The site on this CopZ zinc binding domain-containing protein from Cyanophyceae poses a mixed chemical problem. Aliphatic and aromatic side chains lie among charged groups, exposed backbone and a cysteine-rich loop, so a binder has to cover greasy surface without stranding the polar atoms beside it. Every structure and outcome described here came from computation, and no binding was measured.

Target sequence: MSDCCTDPLTTAVQSHQHCPRNGAKGKPVPLITLKSLLVPGALAQLNAQQSYRFCASSDCPVVYFGADGQTFEIDRLKVPVFAKDPGPEVPVCYCFDWRRHQLQDPANRHAPDDIAAHIQAKCCGCEVNNPQGRCCLADVQSAIAVSSELSSK

Starting binder, a minibinder of 68 residues: PPTPREVYEVMAPHAHLMGSFEAWKEFQRRLREARGAEERIRAAREYLERRGFPEEVFRRVRELIRRH

Folding the sequences together gives this model.
């Protein structure tokens, strides 16, 4: 009985929802996002039969992890990942090229409105452009808010 | 115009040919900014031929453009 009932929750319970490197809960990411953004060598290793999650931890090199514990680290992506890269030139909005340093500039406070307008016009391709596979607008707003908090200190 | 996801789905069997993220984004920009189907088809031909995609992929992207 226990041989045929190896508890996949105990083995994978650590688990398919948590980054195998640091234990933090990942967020689901569409498979198409990995297909679009992994470099060719990594793409060949992609298992289309399992789900993947995004690891958002800033000090962890793992970007994606699969239900079976497979990982793809930062160097397996075509682009830098803003959650991992503190540099000023990293994109925060990948579809429309809003970079961290631009969002820190008060002259660009209109960026969220401009992004929202493009989303309204159905010009956004977040699932194939953003490493997180989701709309960048919340991340853009968060990047602006973090900059304000740091300035106030 | 077709969305980036719709275009990618046609290209997906050959995703290893897409090249750099910057090349892919430039293609998306050209499709978005083109003034009509003929200009979009020209942009698709240029990108897909440069990247070495099979002719069938171009024909399917062209059909997708013509639906929009």
């Amino acid at each position: 009985m226990s041989d045929c009932c190896t508890d996949p929750l105990t083995t994978a319970v650590q688990s398919h929802q948590h980054c195998p490197r640091n234990g933090a809960k990942g967020k689901p990411v569409p498979l198409i996002t990995l297909k679009s953004l992994l470099v060719p060598g990594a793409l060949a290793q992609l298992n289309a039969q399992q789900s993947y999650r995004f690891c958002a931890s800033s000090d962890c090199p793992v970007v994606y992890f699969g239900a079976d514990g497979q990982t793809f680290e930062i160097d397996r992506l075509k682009v830098p990942v803003f959650a991992k890269d503190p540099g000023p030139e990293v994109p925060v909005c990948y579809c429309f090229d809003w970079r961290r340093h631009q969002l820190q500039d008060p002259a660009n406070r209109h960026a969220p409105d401009d992004i929202a307008a493009h989303i309204q016009a159905k010009c956004c391709g977040c699932e194939v452009n953003n490493p997180q596979g989701r709309c960048c607008l919340a991340d853009v707003q968060s990047a602006i808010a973090v900059s304000s908090e740091l300035s106030s200190k | 115009p077709p969305t980036p996801r719709e275009v990618y789905e046609v290209m997906a069997p050959h995703a290893h040919l897409m090249g750099s993220f910057e090349a892919w984004k430039e293609f998306q920009r050209r499709l978005r900014e083109a003034r009509g189907a003929e200009e979009r088809i020209r942009a698709a031909r240029e990108y897909l031929e440069r990247r070495g995609f099979p002719e069938e992929v171009f024909r399917r992207v062209r059909e997708l453009i013509r639906r929009h």

The binder met the site mainly through its first two helices. Substitutions always refer to binder residues.

## Trial 1: R32K

R32K was expected to reduce affinity relative to the starting design. In helix 2, R32 had rested against target F96 and C123, whereas the lysine variant could not be placed on the target with confidence. Both residues are positive, so charge alone apparently did not suffice; lysine may have lacked a flat group to lay against this surface. The starting design was retained.

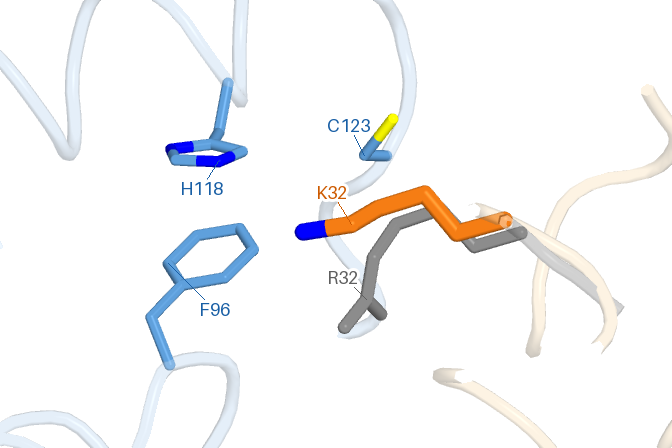
R32K near target F96, H118 and C123, with the old side chain in gray, the new one in orange and target residues in blue. Only one of the repeated predictions is pictured each time, with dashes for its possible hydrogen bonds; the text follows the consensus of the predictions, so the two can differ.

## Trial 2: Q28R

Lower affinity was also expected for Q28R. The glutamine, in helix 2, had made a hydrogen bond to target N129, and with arginine there was no reliable binding pose. An amide can both donate and accept hydrogen bonds, while the longer, charged arginine side chain only donates, which may have made it a poor partner for the asparagine. Q28 stayed.

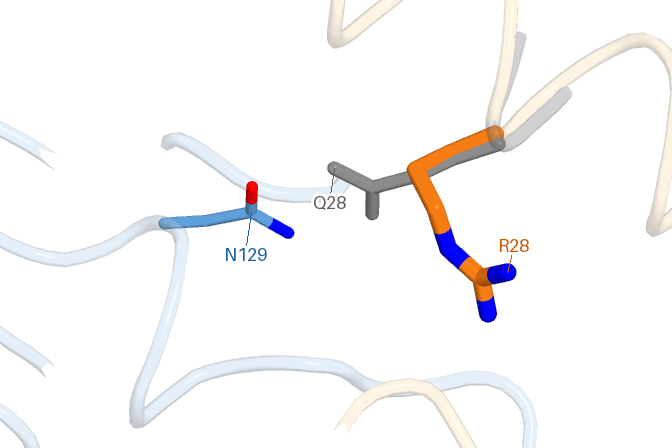
Q28R beside target N129, with the variant overlaid on the earlier design's pose.

## Trial 3: R50A

R50A was expected to enhance affinity. Neither arginine nor alanine at this helix 3 position had a lasting contact with the target, but binder K25 gained a hydrogen bond to the backbone of target C95. Any benefit was therefore probably indirect, perhaps through alanine's preference for helices or a small adjustment of the fold. This variant became the best design so far.

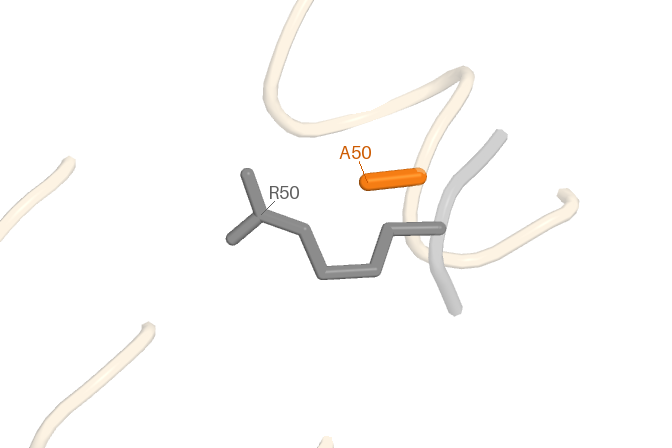
R50A, with no target residue close enough to be drawn.

## Trial 4: F21H

With F21H, expected affinity fell sharply. In the best design so far, F21 of helix 2 was packed against target L37, V79, Y94 and N129; the histidine variant gave no dependable pose. Histidine keeps an aromatic ring, but a smaller and more polar one, which probably suited this largely hydrophobic patch poorly. The substitution was dropped.

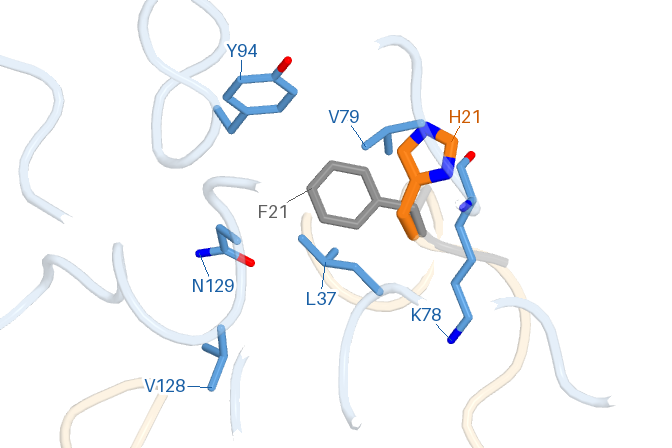
F21H overlaid on the earlier pose, among target L37, K78, V79, Y94, V128 and N129.

## Trial 5: P1I

P1I was expected to reduce affinity and was not kept. The residue sat in the loop at the binder's N-terminus, with no persistent target contact as either proline or isoleucine. The contacts did not explain the loss.

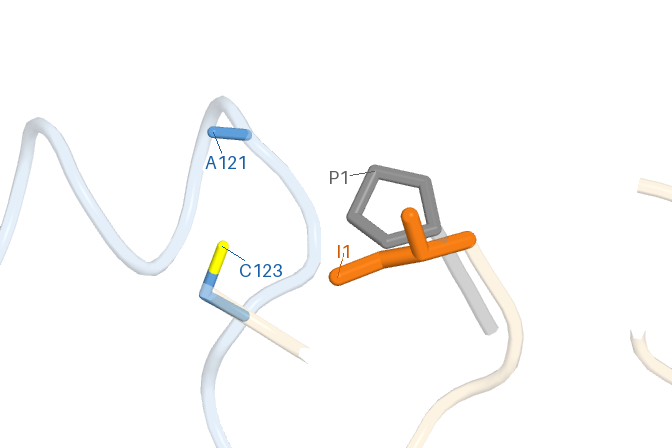
P1I, shown with target A121 and C123.

## Trial 6: P4D

A large reduction in affinity was expected from P4D. Near the start of helix 1, the proline had lain against target C124 and G125, and the aspartate variant's placement was uncertain. Glycine leaves the target's backbone open to close approach by a compact, nonpolar ring. A carboxylate in the same spot would probably have to shed water with little in return. Proline was retained.

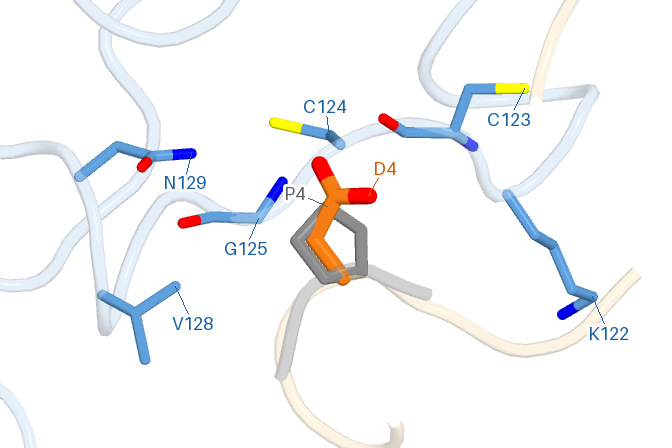
P4D beside the target stretch from K122 to G125, with V128 and N129.

## Trial 7: F21D

F21D was expected to reduce affinity greatly. The phenyl ring's packing against target L37, V79, Y94 and N129 gave way to a complex that could not be modelled with confidence. Aspartate probably both left much of the ring's space empty and brought a charge up to nonpolar side chains. The variant was discarded.

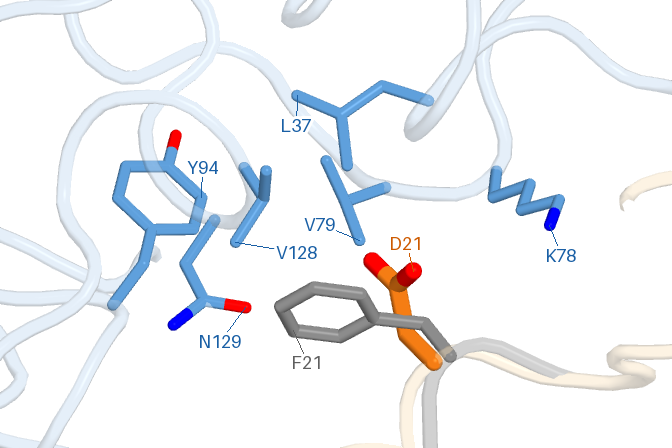
F21D superimposed on the earlier pose, with target L37, K78, V79, Y94, V128 and N129.

## Trial 8: A15Q

A15Q left expected affinity essentially unchanged. In the loop between the first two helices, alanine and glutamine alike only grazed target K35 and L43. Elsewhere, binder K25 came to pack against target N129 but lost its hydrogen bond to the C95 backbone, and binder W24 lost its hydrogen bond to N129. The rim apparently had room for a longer polar side chain, but with no net gain, alanine stayed.

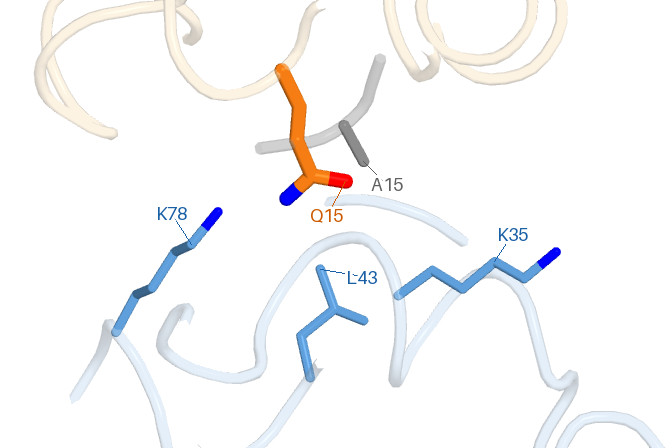
A15Q near target K35, L43 and K78.

## Trial 9: R5M

Affinity was expected to drop steeply with R5M. From helix 1, R5 had packed against target I32 and E127 and formed a salt bridge with E127. The methionine variant had no trustworthy pose. Methionine offers a long, flexible chain for packing but no charge, which suggested that the ion pair was the important loss. It was not carried forward.

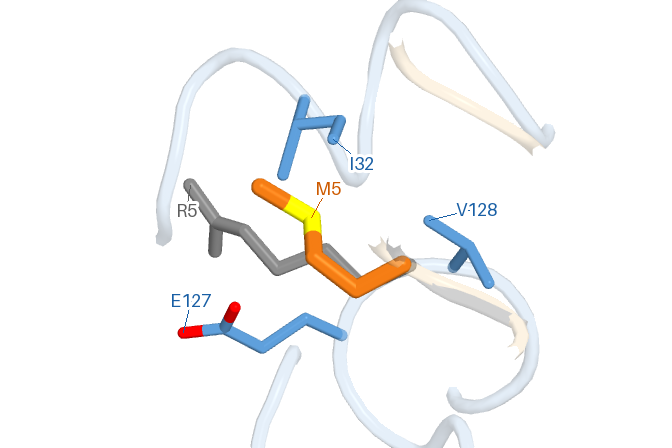
R5M laid onto the earlier pose, beside target I32, E127 and V128.

## Trial 10: R5K

For R5K, about the same affinity was expected as for the best design so far. Lysine reproduced both the packing against target I32 and E127 and the salt bridge to E127. Set beside the methionine result, this implied that the position needed a positive charge on a long side chain, and that either basic residue could supply it. With no advantage to lysine, arginine remained.

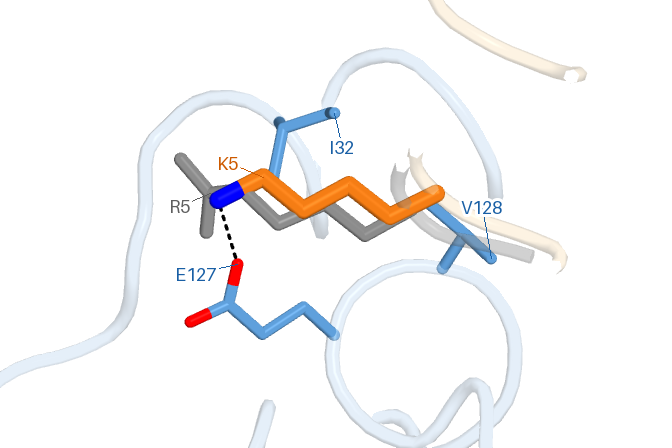
R5K with target I32, E127 and V128.

## Trial 11: R32H

R32H was expected to enhance affinity. Arginine had touched target F96 and C123, while histidine packed against C123 alone, so the improvement did not come from a wider contact. Histidine is flat like the tip of arginine, but shorter, less flexible and mostly neutral, and it may have settled against the cysteine at lower cost. That reading would also fit the poorer prediction for the flexible, nonplanar lysine. The best design so far now carried R50A+R32H.

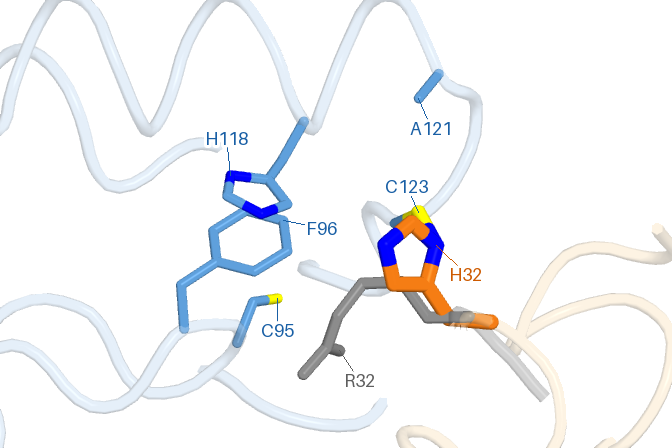
R32H near target C95, F96, H118, A121 and C123.

## Trial 12: F21L

Much weaker binding was expected of F21L. Where phenylalanine had covered target L37, V79, Y94 and N129, leucine yielded no convincing pose. Since leucine is also hydrophobic, polarity could not account for all the losses at this position. The patch seemed to need the size and flat face of the phenyl ring as well, and F21 was kept.

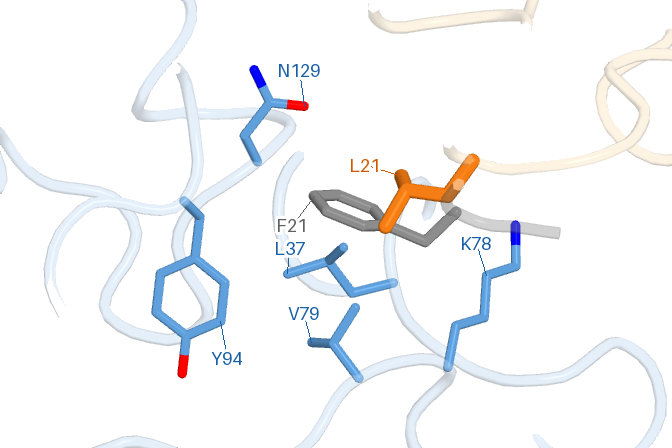
F21L among target L37, K78, V79, Y94 and N129.

## Trial 13: Y8F

Y8F was expected to enhance affinity greatly. In helix 1, the tyrosine had packed against target I32, K35, S36 and V128, and had made a hydrogen bond to the K35 backbone. Phenylalanine gave up that bond but kept the same packing partners, and binder W24 gained a hydrogen bond to the backbone of target V128.

A buried hydroxyl has to repay the cost of leaving water, and this one may not have done so. Its removal may also have let the ring and nearby W24 seat more snugly. The substitution was adopted, making R50A+R32H+Y8F the best design so far.

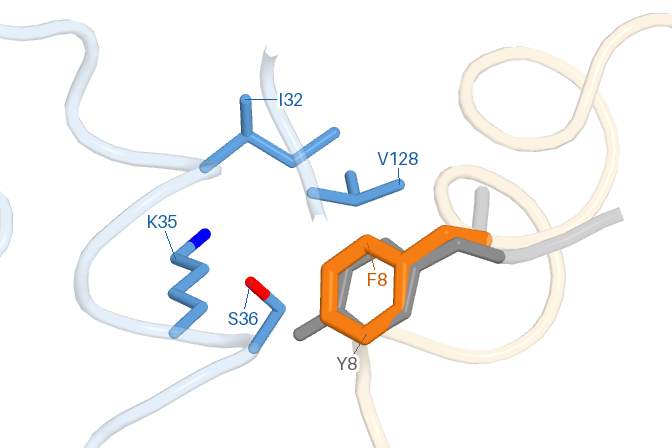
Y8F against target I32, K35, S36 and V128.

## Trial 14: E9V

E9V brought a large fall in expected affinity. The glutamate, in helix 1, had packed against target I32, and with valine the binder could not be confidently positioned. Although a nonpolar residue might seem a natural partner for isoleucine, glutamate can touch it with its methylene groups while leaving its carboxylate in water. Valine, short and branched, may have been unable to copy that arrangement. E9 stayed.

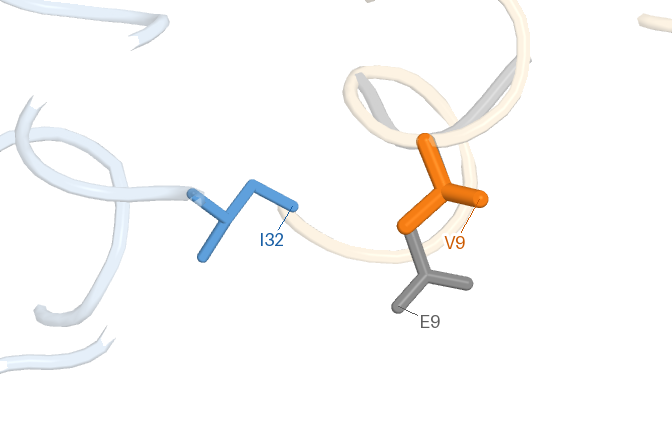
E9V overlaid on the earlier pose, next to target I32.

## Trial 15: R5E

The charge reversal R5E was expected to reduce affinity severely. Arginine's salt bridge to target E127 and its packing against I32 and E127 were replaced by an unresolved binding pose. Glutamate would have set one negative charge against another, consistent with the need for a cation inferred from methionine and lysine. The variant was set aside.

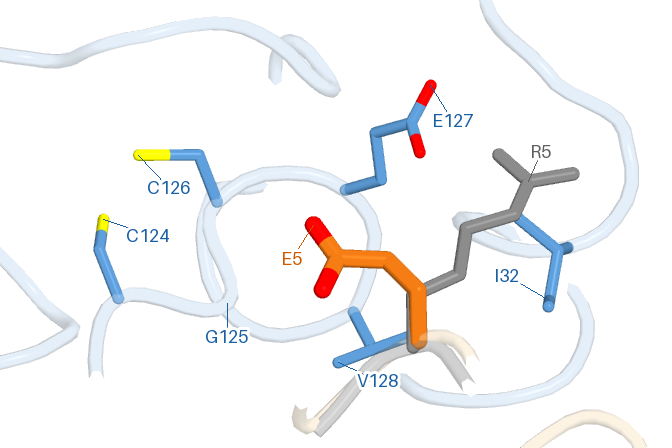
R5E superimposed on the earlier pose, with target I32 and the stretch from C124 to V128.

## Trial 16: H16N

No appreciable change in affinity was expected from H16N. Histidine, in the loop after helix 1, only brushed target P40 and L43, and asparagine did the same. Like its neighbor at position 15, this residue appeared to lie too far out on the rim to matter much. Histidine was left in place.

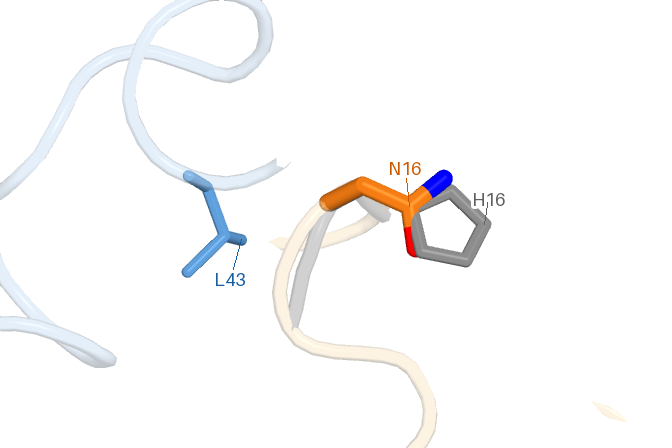
H16N near target L43.

## Trial 17: E9L

E9L was expected to reduce affinity by a wide margin. Glutamate's contact with target I32 disappeared, leucine found no stable partner, and the binder shifted on the target. Binder P4 lost its packing on target C124, binder F21 lost target Y94, and binder W24 lost its hydrogen bond to the target's V128 backbone. Taken with valine, this suggested that a branched, nonpolar residue here disturbed the seating of the whole interface, though shape and charge could not be separated. Leucine was rejected.

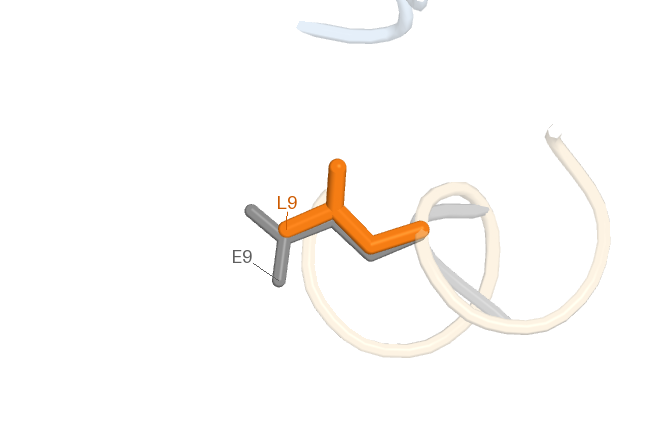
E9L, with the old binder laid onto the new pose and no target residue close enough to be drawn.

## Trial 18: F21L

Tried again, now in the presence of Y8F, F21L was once more expected to reduce affinity greatly. This time a pose was obtained, in which leucine reached only target V79 and lost the ring's contacts with L37, Y94 and N129. Binder G19 lost its backbone hydrogen bond to target K78, and binder W24 lost both its packing on target V128 and its bond to that residue's backbone. The phenyl ring thus seemed to hold neighboring contacts in place as well as making its own, and it was retained.

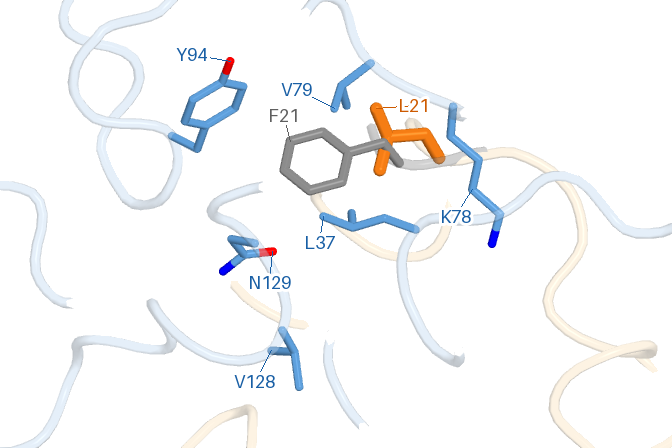
F21L with target L37, K78, V79, Y94, V128 and N129.

## The final design and the site's preferences

The best design overall was R50A+R32H+Y8F. It had a confidently predicted interface and was expected to bind far more strongly than the starting design.

Final sequence: PPTPREVFEVMAPHAHLMGSFEAWKEFQRRLHEARGAEERIRAAREYLEARGFPEEVFRRVRELIRRH

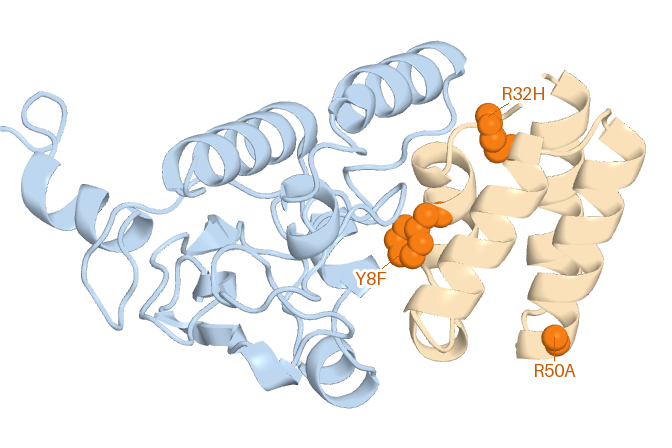
The whole final complex, with the target in pale blue, the binder in pale orange and the side chains that differ from the start as orange spheres.

The predictions favored two phenylalanines on the binder: F8 against target I32, K35, S36 and V128, and F21 against target L37, V79, Y94 and N129. Around them, they favored proline at position 4 on the target's C123 to G125 stretch, arginine or lysine at 5 to pair with target E127, glutamate at 9 beside target I32, glutamine at 28 for target N129, and histidine at 32 against target C123.

Binder W24, K25 and G19 were never substituted, but supplied modelled hydrogen bonds: W24 to target V128 and N129, K25 to the target's Y94 and C95 backbone, and the G19 backbone to target K78. Binder positions 15 and 16 tolerated the polar replacements tried, while the preferences for proline at 1 and alanine at 50 had no direct contact to explain them.

The choices to avoid, as far as the predictions went, were a smaller or more polar residue at 21, a ring hydroxyl at 8, loss of the positive charge at 5, aspartate at 4, branched nonpolar residues at 9, arginine at 28 and lysine at 32.